Minibinder design against an HTH arsR-type domain-containing protein from Bacillales

Target sequence: MEQDTTSQITHDFKRNQDVLVAIGNETRQSILISLAQGAHNLGMRVGEIERHTHLSRPAISHHLSVLKNAGIVSVHKEGTKNYYRLNARNSMLNLRSLIDQVLLLCE

Starting binder: MSRIDRFIELLILLKKLLDNPEVSDEELDKVFVRFSQAFDEMIKLKEEIKKESGSEEEFRRKFREALEEAFEKVYEEVEKKLS

A model of the two together, with the target as the first chain:
């Protein structure tokens, strides 16, 4: 049991590595906060994120790419406009097994 | 409330919200942001305990004890709200 639990936690960390790396950055935390507060339907454009975070547009685009590749952020295209929003449900479903394992260690 | 207590509380809350089909994506996104902030704080706490510990065994023991204490407190609170 103990070996199986440890192996499962290691597997769950590897499975979720992209998400965990993406959220472990203070600059990306600023972007996440802006997205959670910003819009309900379409999301935020890079210019709006720039005004809230004071990051350069190239830096924002880079960090959004990291978040998008991790599955935390999605883009909605409307004509030539790109709207970015949080889409955490799938990432949270993947983290559920890790959450269960961490909570079992605390029994 | 300690940083470990807050992290465990957010994990339990997140599980509850994921199981509830009436919870909106917007609500999950906000909880996810809180989780991400708590995770970053947990990494910093881990580094502090590791820096102050004289051995890997001492680090693992201290970190496990802190996590276990925090979980017991949060578990009791969640059980009260679910009953």

All structures and changes in binding described here are computed predictions, not measurements.

The first candidate changes the binder's lysine 15 to leucine, phenylalanine 35 to leucine and glutamine 37 to arginine. The starting design, the incumbent, has no reliable placement on the target, so these residues have no known partners. The mutations compromise predicted affinity and are dropped. The candidate also fails to dock convincingly, leaving no contacts to explain why.

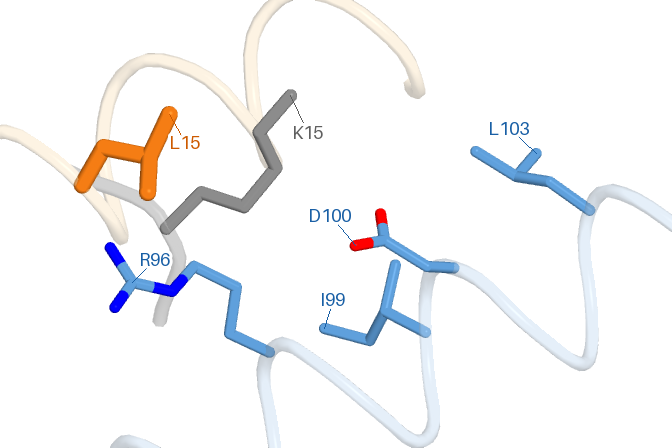
Lysine 15 to leucine near target Arg96, Ile99, Asp100 and Leu103, with the old side chain gray, the new one orange and target residues blue. Dashes in these pictures mark polar contacts in a single prediction; the description keeps to bonds found in a majority of the models.

Still without contacts to go on, the next changes aspartate 29 to asparagine, phenylalanine 39 to tyrosine and glutamate 68 to arginine. The modelled hold is tighter, and this becomes the incumbent. A defined pose appears. In the binder's second helix, Asn29 hydrogen-bonds to the target backbone at Leu86 and Ala88, and Tyr39 packs against target Leu20, Ile23 and Gly24. Arg68, in the third helix, meets target Cys106. Any of these could be responsible.

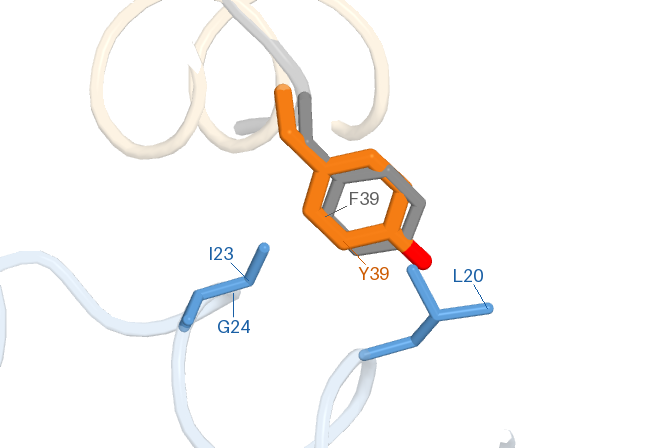
Phenylalanine 39 to tyrosine, with target Leu20, Ile23 and Gly24.

Tyrosine 39 to isoleucine alters that ring, while lysine 44 to tyrosine replaces a salt bridge partner of target Glu26. Relative to the incumbent, the predicted association is about unchanged, and neither is kept. Ile39 reaches only target Ile23, and Tyr44 finds no lasting partner. The lost contacts seem dispensable here.

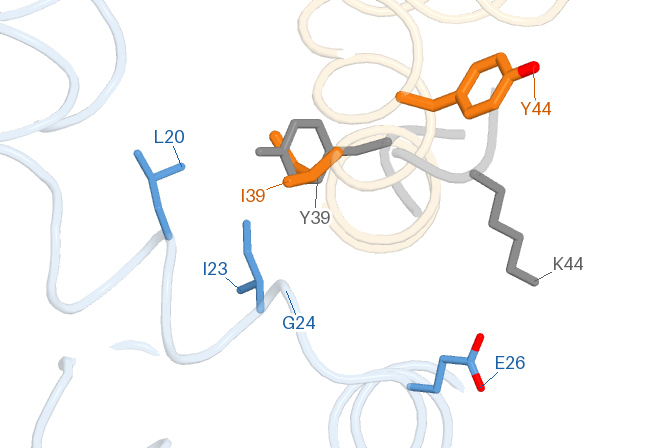
Tyrosine 39 to isoleucine and lysine 44 to tyrosine, with target Leu20, Ile23, Gly24 and Glu26.

Leucine 10 to alanine trims a first-helix residue with no persistent target contact. It comes with serine 36 to alanine, where the serine touches target Ile23 and hydrogen-bonds through its backbone to target Gln29. Together they give an improved computed affinity, and both are retained. Ala36 keeps the packing without the hydrogen bond, and binder Leu28 gains target Ala88. Alanine plausibly suits both the helix and its nonpolar neighbor, though the mutations' effects cannot be separated.

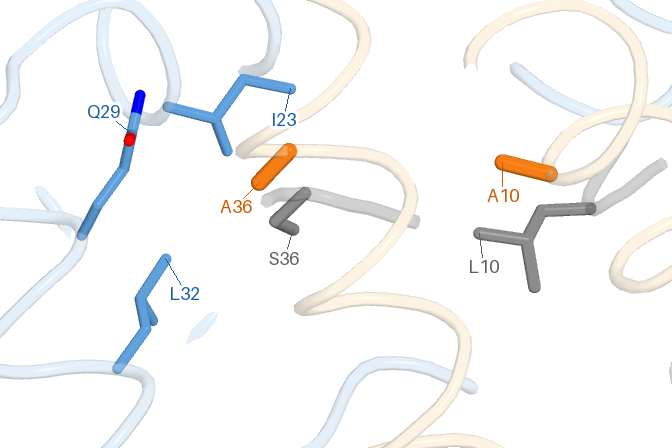
Serine 36 to alanine and leucine 10 to alanine, with target Ile23, Gln29 and Leu32.

Next come aspartate 25 to proline and phenylalanine 32 to asparagine. The aspartate forms a salt bridge with target Arg89, and the ring sits among target Ile23, Ile72, Ala88 and Met92. This variant is predicted to perform far worse than the incumbent and is discarded. No dependable pose survives. A polar amide in a hydrophobic pocket is a likely cause, as is the lost charge pair.

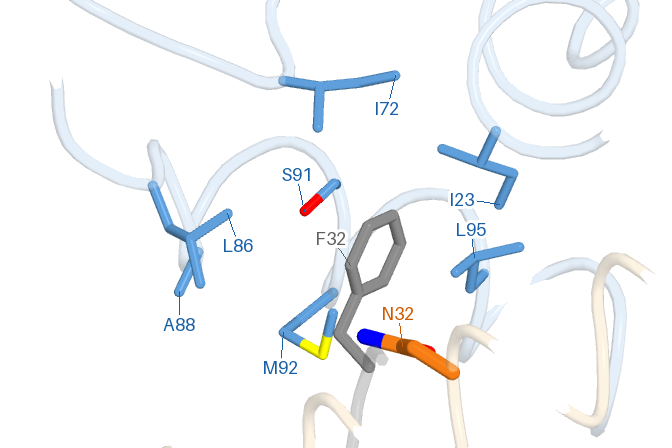
Phenylalanine 32 to asparagine, with target Ile23, Ile72, Ala88, Met92 and Leu95.

Phenylalanine 35 to isoleucine and tyrosine 39 to phenylalanine alter rings that both touch target Ile23, the tyrosine also touching target Leu20. The mutations lower predicted affinity, so the incumbent stands. Phe39 extends to target Leu95, Leu98 and Ile99, but Ile35 loses steady contact. The shorter side chain at 35 may cost more than the extra packing returns.

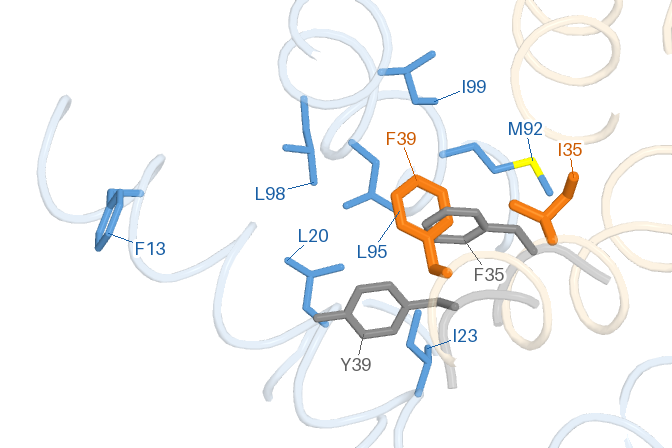
Tyrosine 39 to phenylalanine and phenylalanine 35 to isoleucine, with target Leu20, Ile23, Leu95, Leu98 and Ile99.

Alanine 36 to serine and tyrosine 39 to phenylalanine, both against target Ile23, are joined by valine 74 to proline, at a third-helix site with no regular target contact. The modelled hold is far looser, and all are rejected. The binder no longer docks reliably. Ser36 and Phe39 have each appeared in docked designs, so suspicion falls on proline disrupting the helix.

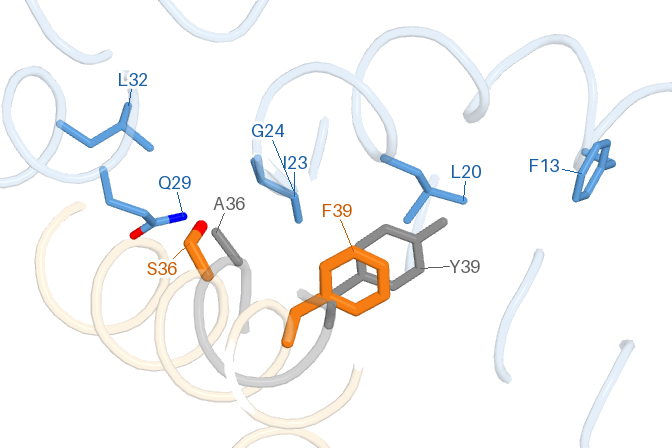
Tyrosine 39 to phenylalanine and alanine 36 to serine, with target Leu20, Ile23, Gly24 and Gln29.

Glutamine 37 to isoleucine replaces a side chain that only grazes target Gln29 and Ile33. Relative to the incumbent, it strengthens the predicted association and is adopted. Ile37 packs against target Ile33, and binder Asp40 gains a hydrogen bond to target Gln29. This lone mutation earns the credit, probably by covering a hydrophobic side chain with another.

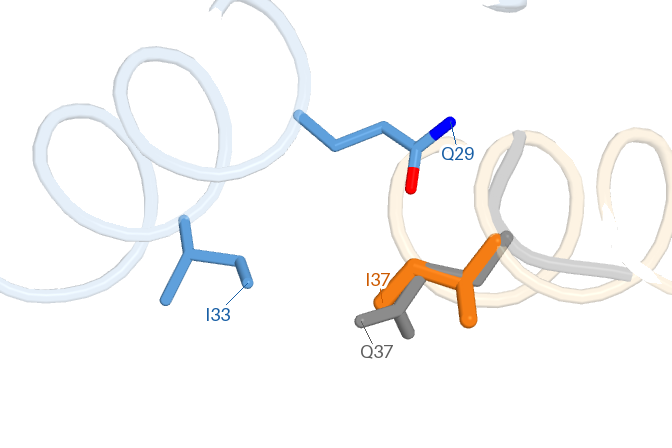
Glutamine 37 to isoleucine, with target Gln29 and Ile33.

Aspartate 40 to serine removes a charge that touches target Gly24 and Gln29 and lies near the like-charged target Glu26. Isoleucine 43 to lysine changes a residue with no stable partner. Computed affinity is roughly conserved, and the incumbent stays. Ser40 preserves the hydrogen bond, and Lys43 merely brushes target Gly24. Binder Glu41 now approaches target Glu26, perhaps exchanging one repulsion for another.

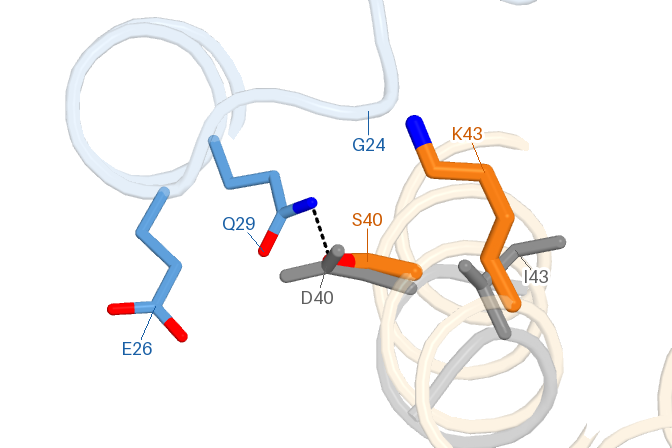
Aspartate 40 to serine and isoleucine 43 to lysine, with target Gly24, Glu26 and Gln29.

The following candidate combines phenylalanine 7 to tryptophan, leucine 28 to valine and tyrosine 39 to histidine. The original residues respectively skim target Val102, rest on target Arg89 and cover target Leu20 and Ile23. It is predicted to perform worse than the incumbent and is set aside. The new residues keep those partners, Trp7 more closely, but binder Leu11 loses target Leu103 and binder Leu18 loses target Arg96. The bulky tryptophan may displace the first helix.

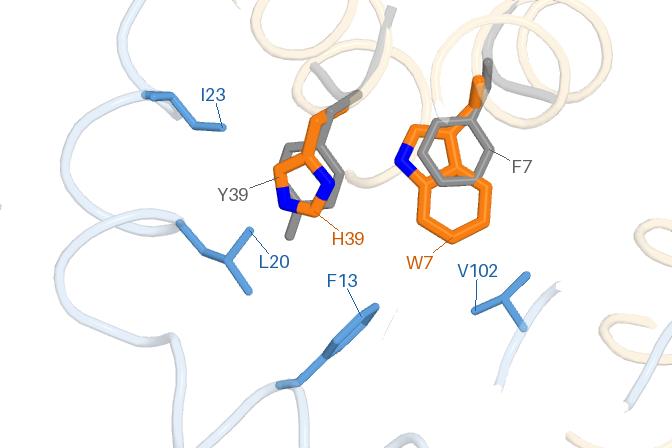
Tyrosine 39 to histidine and phenylalanine 7 to tryptophan, with target Leu20, Ile23 and Val102.

Aspartate 19 to tryptophan replaces a salt bridge to target Arg96, glutamate 26 to glutamine changes a residue without steady contacts, and phenylalanine 32 to valine shrinks the pocket residue. The mutations reduce predicted affinity and are not kept. Trp19 lies against target Arg96, while Gln26 remains unengaged. Val32 no longer reaches target Val19, Ile23 or Ile72, and binder Asn29 loses its hydrogen bonds. An underfilled pocket and the missing charge pair could both contribute.

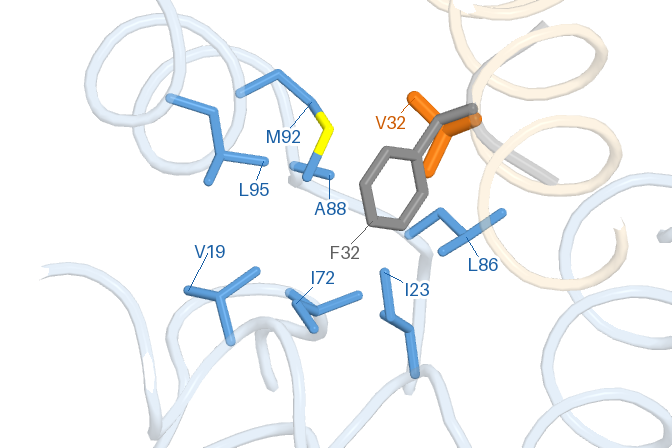
Phenylalanine 32 to valine, with target Val19, Ile23, Ile72, Ala88 and Met92.

Leucine 28 to isoleucine, beside target Arg89, is paired with asparagine 29 to glycine, at the link to the target backbone. The modelled hold is looser, and the incumbent remains. Ile28 adds target Ala88 and Met92, but Gly29 makes only glancing contacts. The lost hydrogen bonds and glycine's flexibility probably outweigh the added packing.

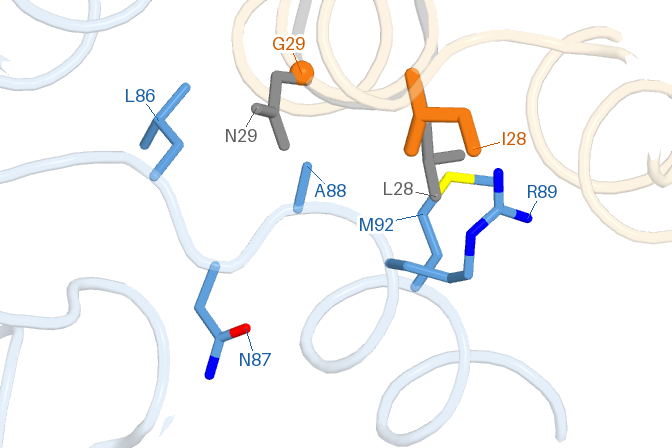
Leucine 28 to isoleucine and asparagine 29 to glycine, with target Leu86, Ala88, Arg89 and Met92.

Phenylalanine 32 to isoleucine and phenylalanine 35 to methionine replace the pocket ring and its neighbor on target Ile23. Relative to the incumbent, they greatly weaken the predicted association and are discarded. Both new side chains touch only target Met92. Hydrophobicity alone seems insufficient without the rings' reach and shape.

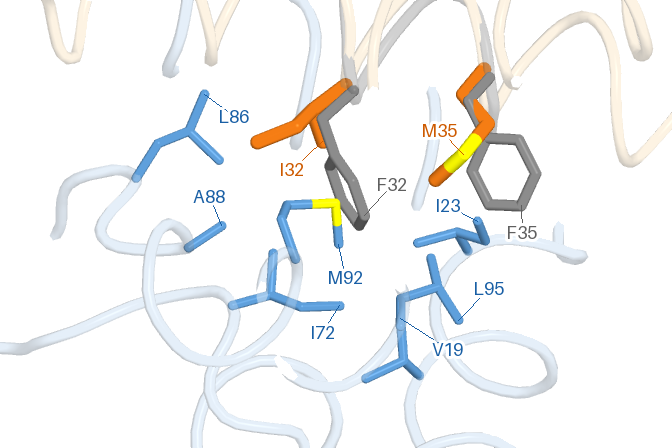
Phenylalanine 32 to isoleucine and phenylalanine 35 to methionine, with target Val19, Ile23, Ile72 and Met92.

Leucine 14 to glycine removes a side chain resting on target Ile99, and aspartate 25 to tryptophan replaces the partner of target Arg89. Computed affinity is compromised, so neither is retained. Gly14 just brushes target Met92, Trp25 has no consistent partner, and binder Val23 loses its backbone hydrogen bond to target Arg89. Losing either the packing or the polar contacts could explain the decline.

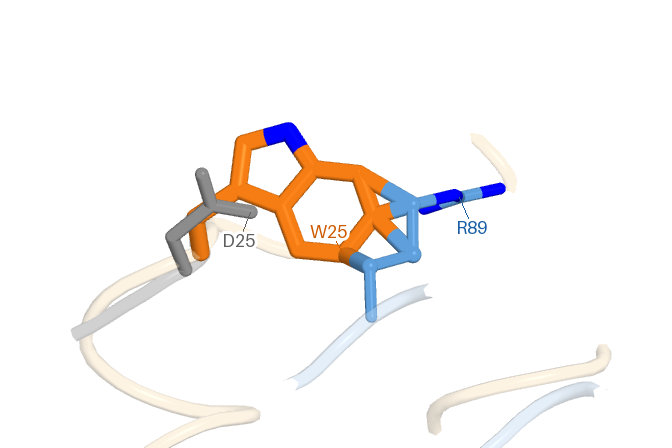
Aspartate 25 to tryptophan, with target Arg89.

Asparagine 29 to aspartate and alanine 36 to serine restore starting residues at the backbone link and against target Ile23. The variant is predicted to perform worse than the incumbent and is dropped. Ser36 keeps its packing. Asp29 still touches target Leu86 but makes no hydrogen bonds, probably because a carboxylate cannot donate to backbone carbonyls. The serine may share the cost.

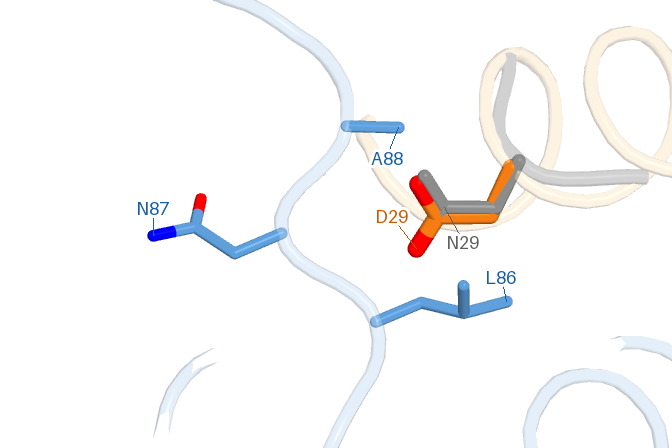
Asparagine 29 to aspartate, with target Leu86, Asn87 and Ala88.

Leucine 18 to tyrosine enlarges a residue lying on target Met92 and Arg96, while aspartate 40 to proline replaces the acid by target Gly24, Glu26 and Gln29. The mutations boost predicted affinity, and both are kept. Tyr18 retains the same partners, and Pro40 touches only target Gly24. Binder Ala36 regains the backbone hydrogen bond to target Gln29, and binder Leu28 regains target Ala88. A ring may suit methionine and arginine better, and relief of repulsion may help, although the candidate with Ser40 showed no gain.

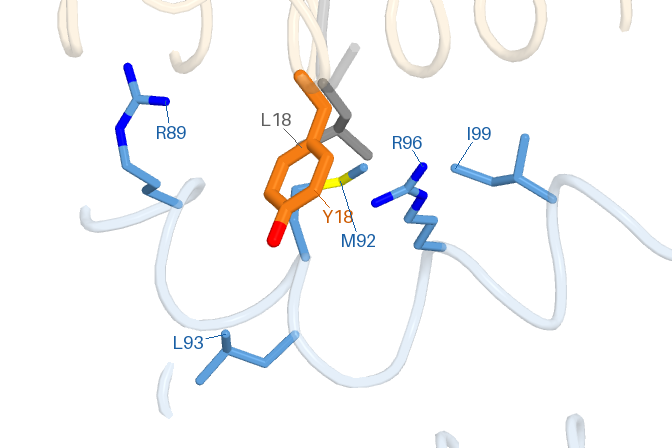
Leucine 18 to tyrosine, with target Arg89, Met92, Leu93, Arg96 and Ile99.

This is the best design overall, predicted to bind far better than the start and with a confidently modelled interface.

Final binder: MSRIDRFIEALILLKKLYDNPEVSDEELNKVFVRFAIAYPEMIKLKEEIKKESGSEEEFRRKFREALREAFEKVYEEVEKKLS

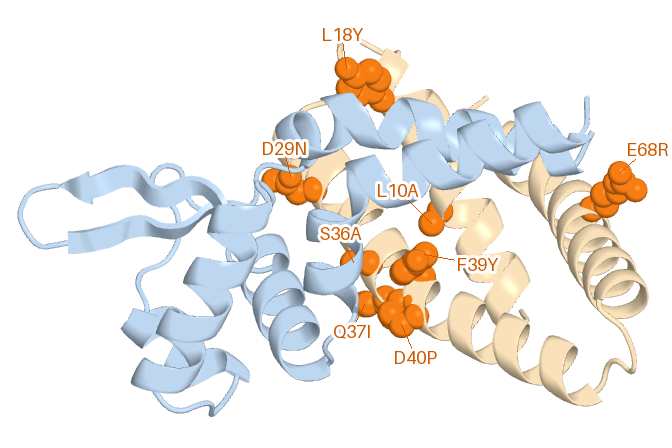
The final complex, with the target pale blue, the binder pale orange and side chains that differ from the start as orange spheres.

The predictions favor a binder whose second helix covers the target's hydrophobic surface around Ile23, with phenylalanines at 32 and 35, alanine at 36 and an amide at 29 to engage the target backbone. Isoleucine at 37, against target Ile33, is the only gain traced to a single mutation. Tyrosine works at 39, though isoleucine appears tolerable. On the first helix, Leu11, Leu14 and Tyr18 cover the target from Met92 to Leu103, while Asp19 and the second helix's Asp25 pair with target Arg96 and Arg89. Third-helix Arg68 and Phe71 meet target Cys106.

Mostly on the evidence of combined mutations, the predictions disfavor smaller or polar residues at 32, loss of the ring at 35, glycine at 14 or 29, aspartate at 29, and tryptophan in place of the paired aspartates. Proline depends on its site: the models accommodate it at 40, but both candidates carrying it at 25 or 74 lose their pose.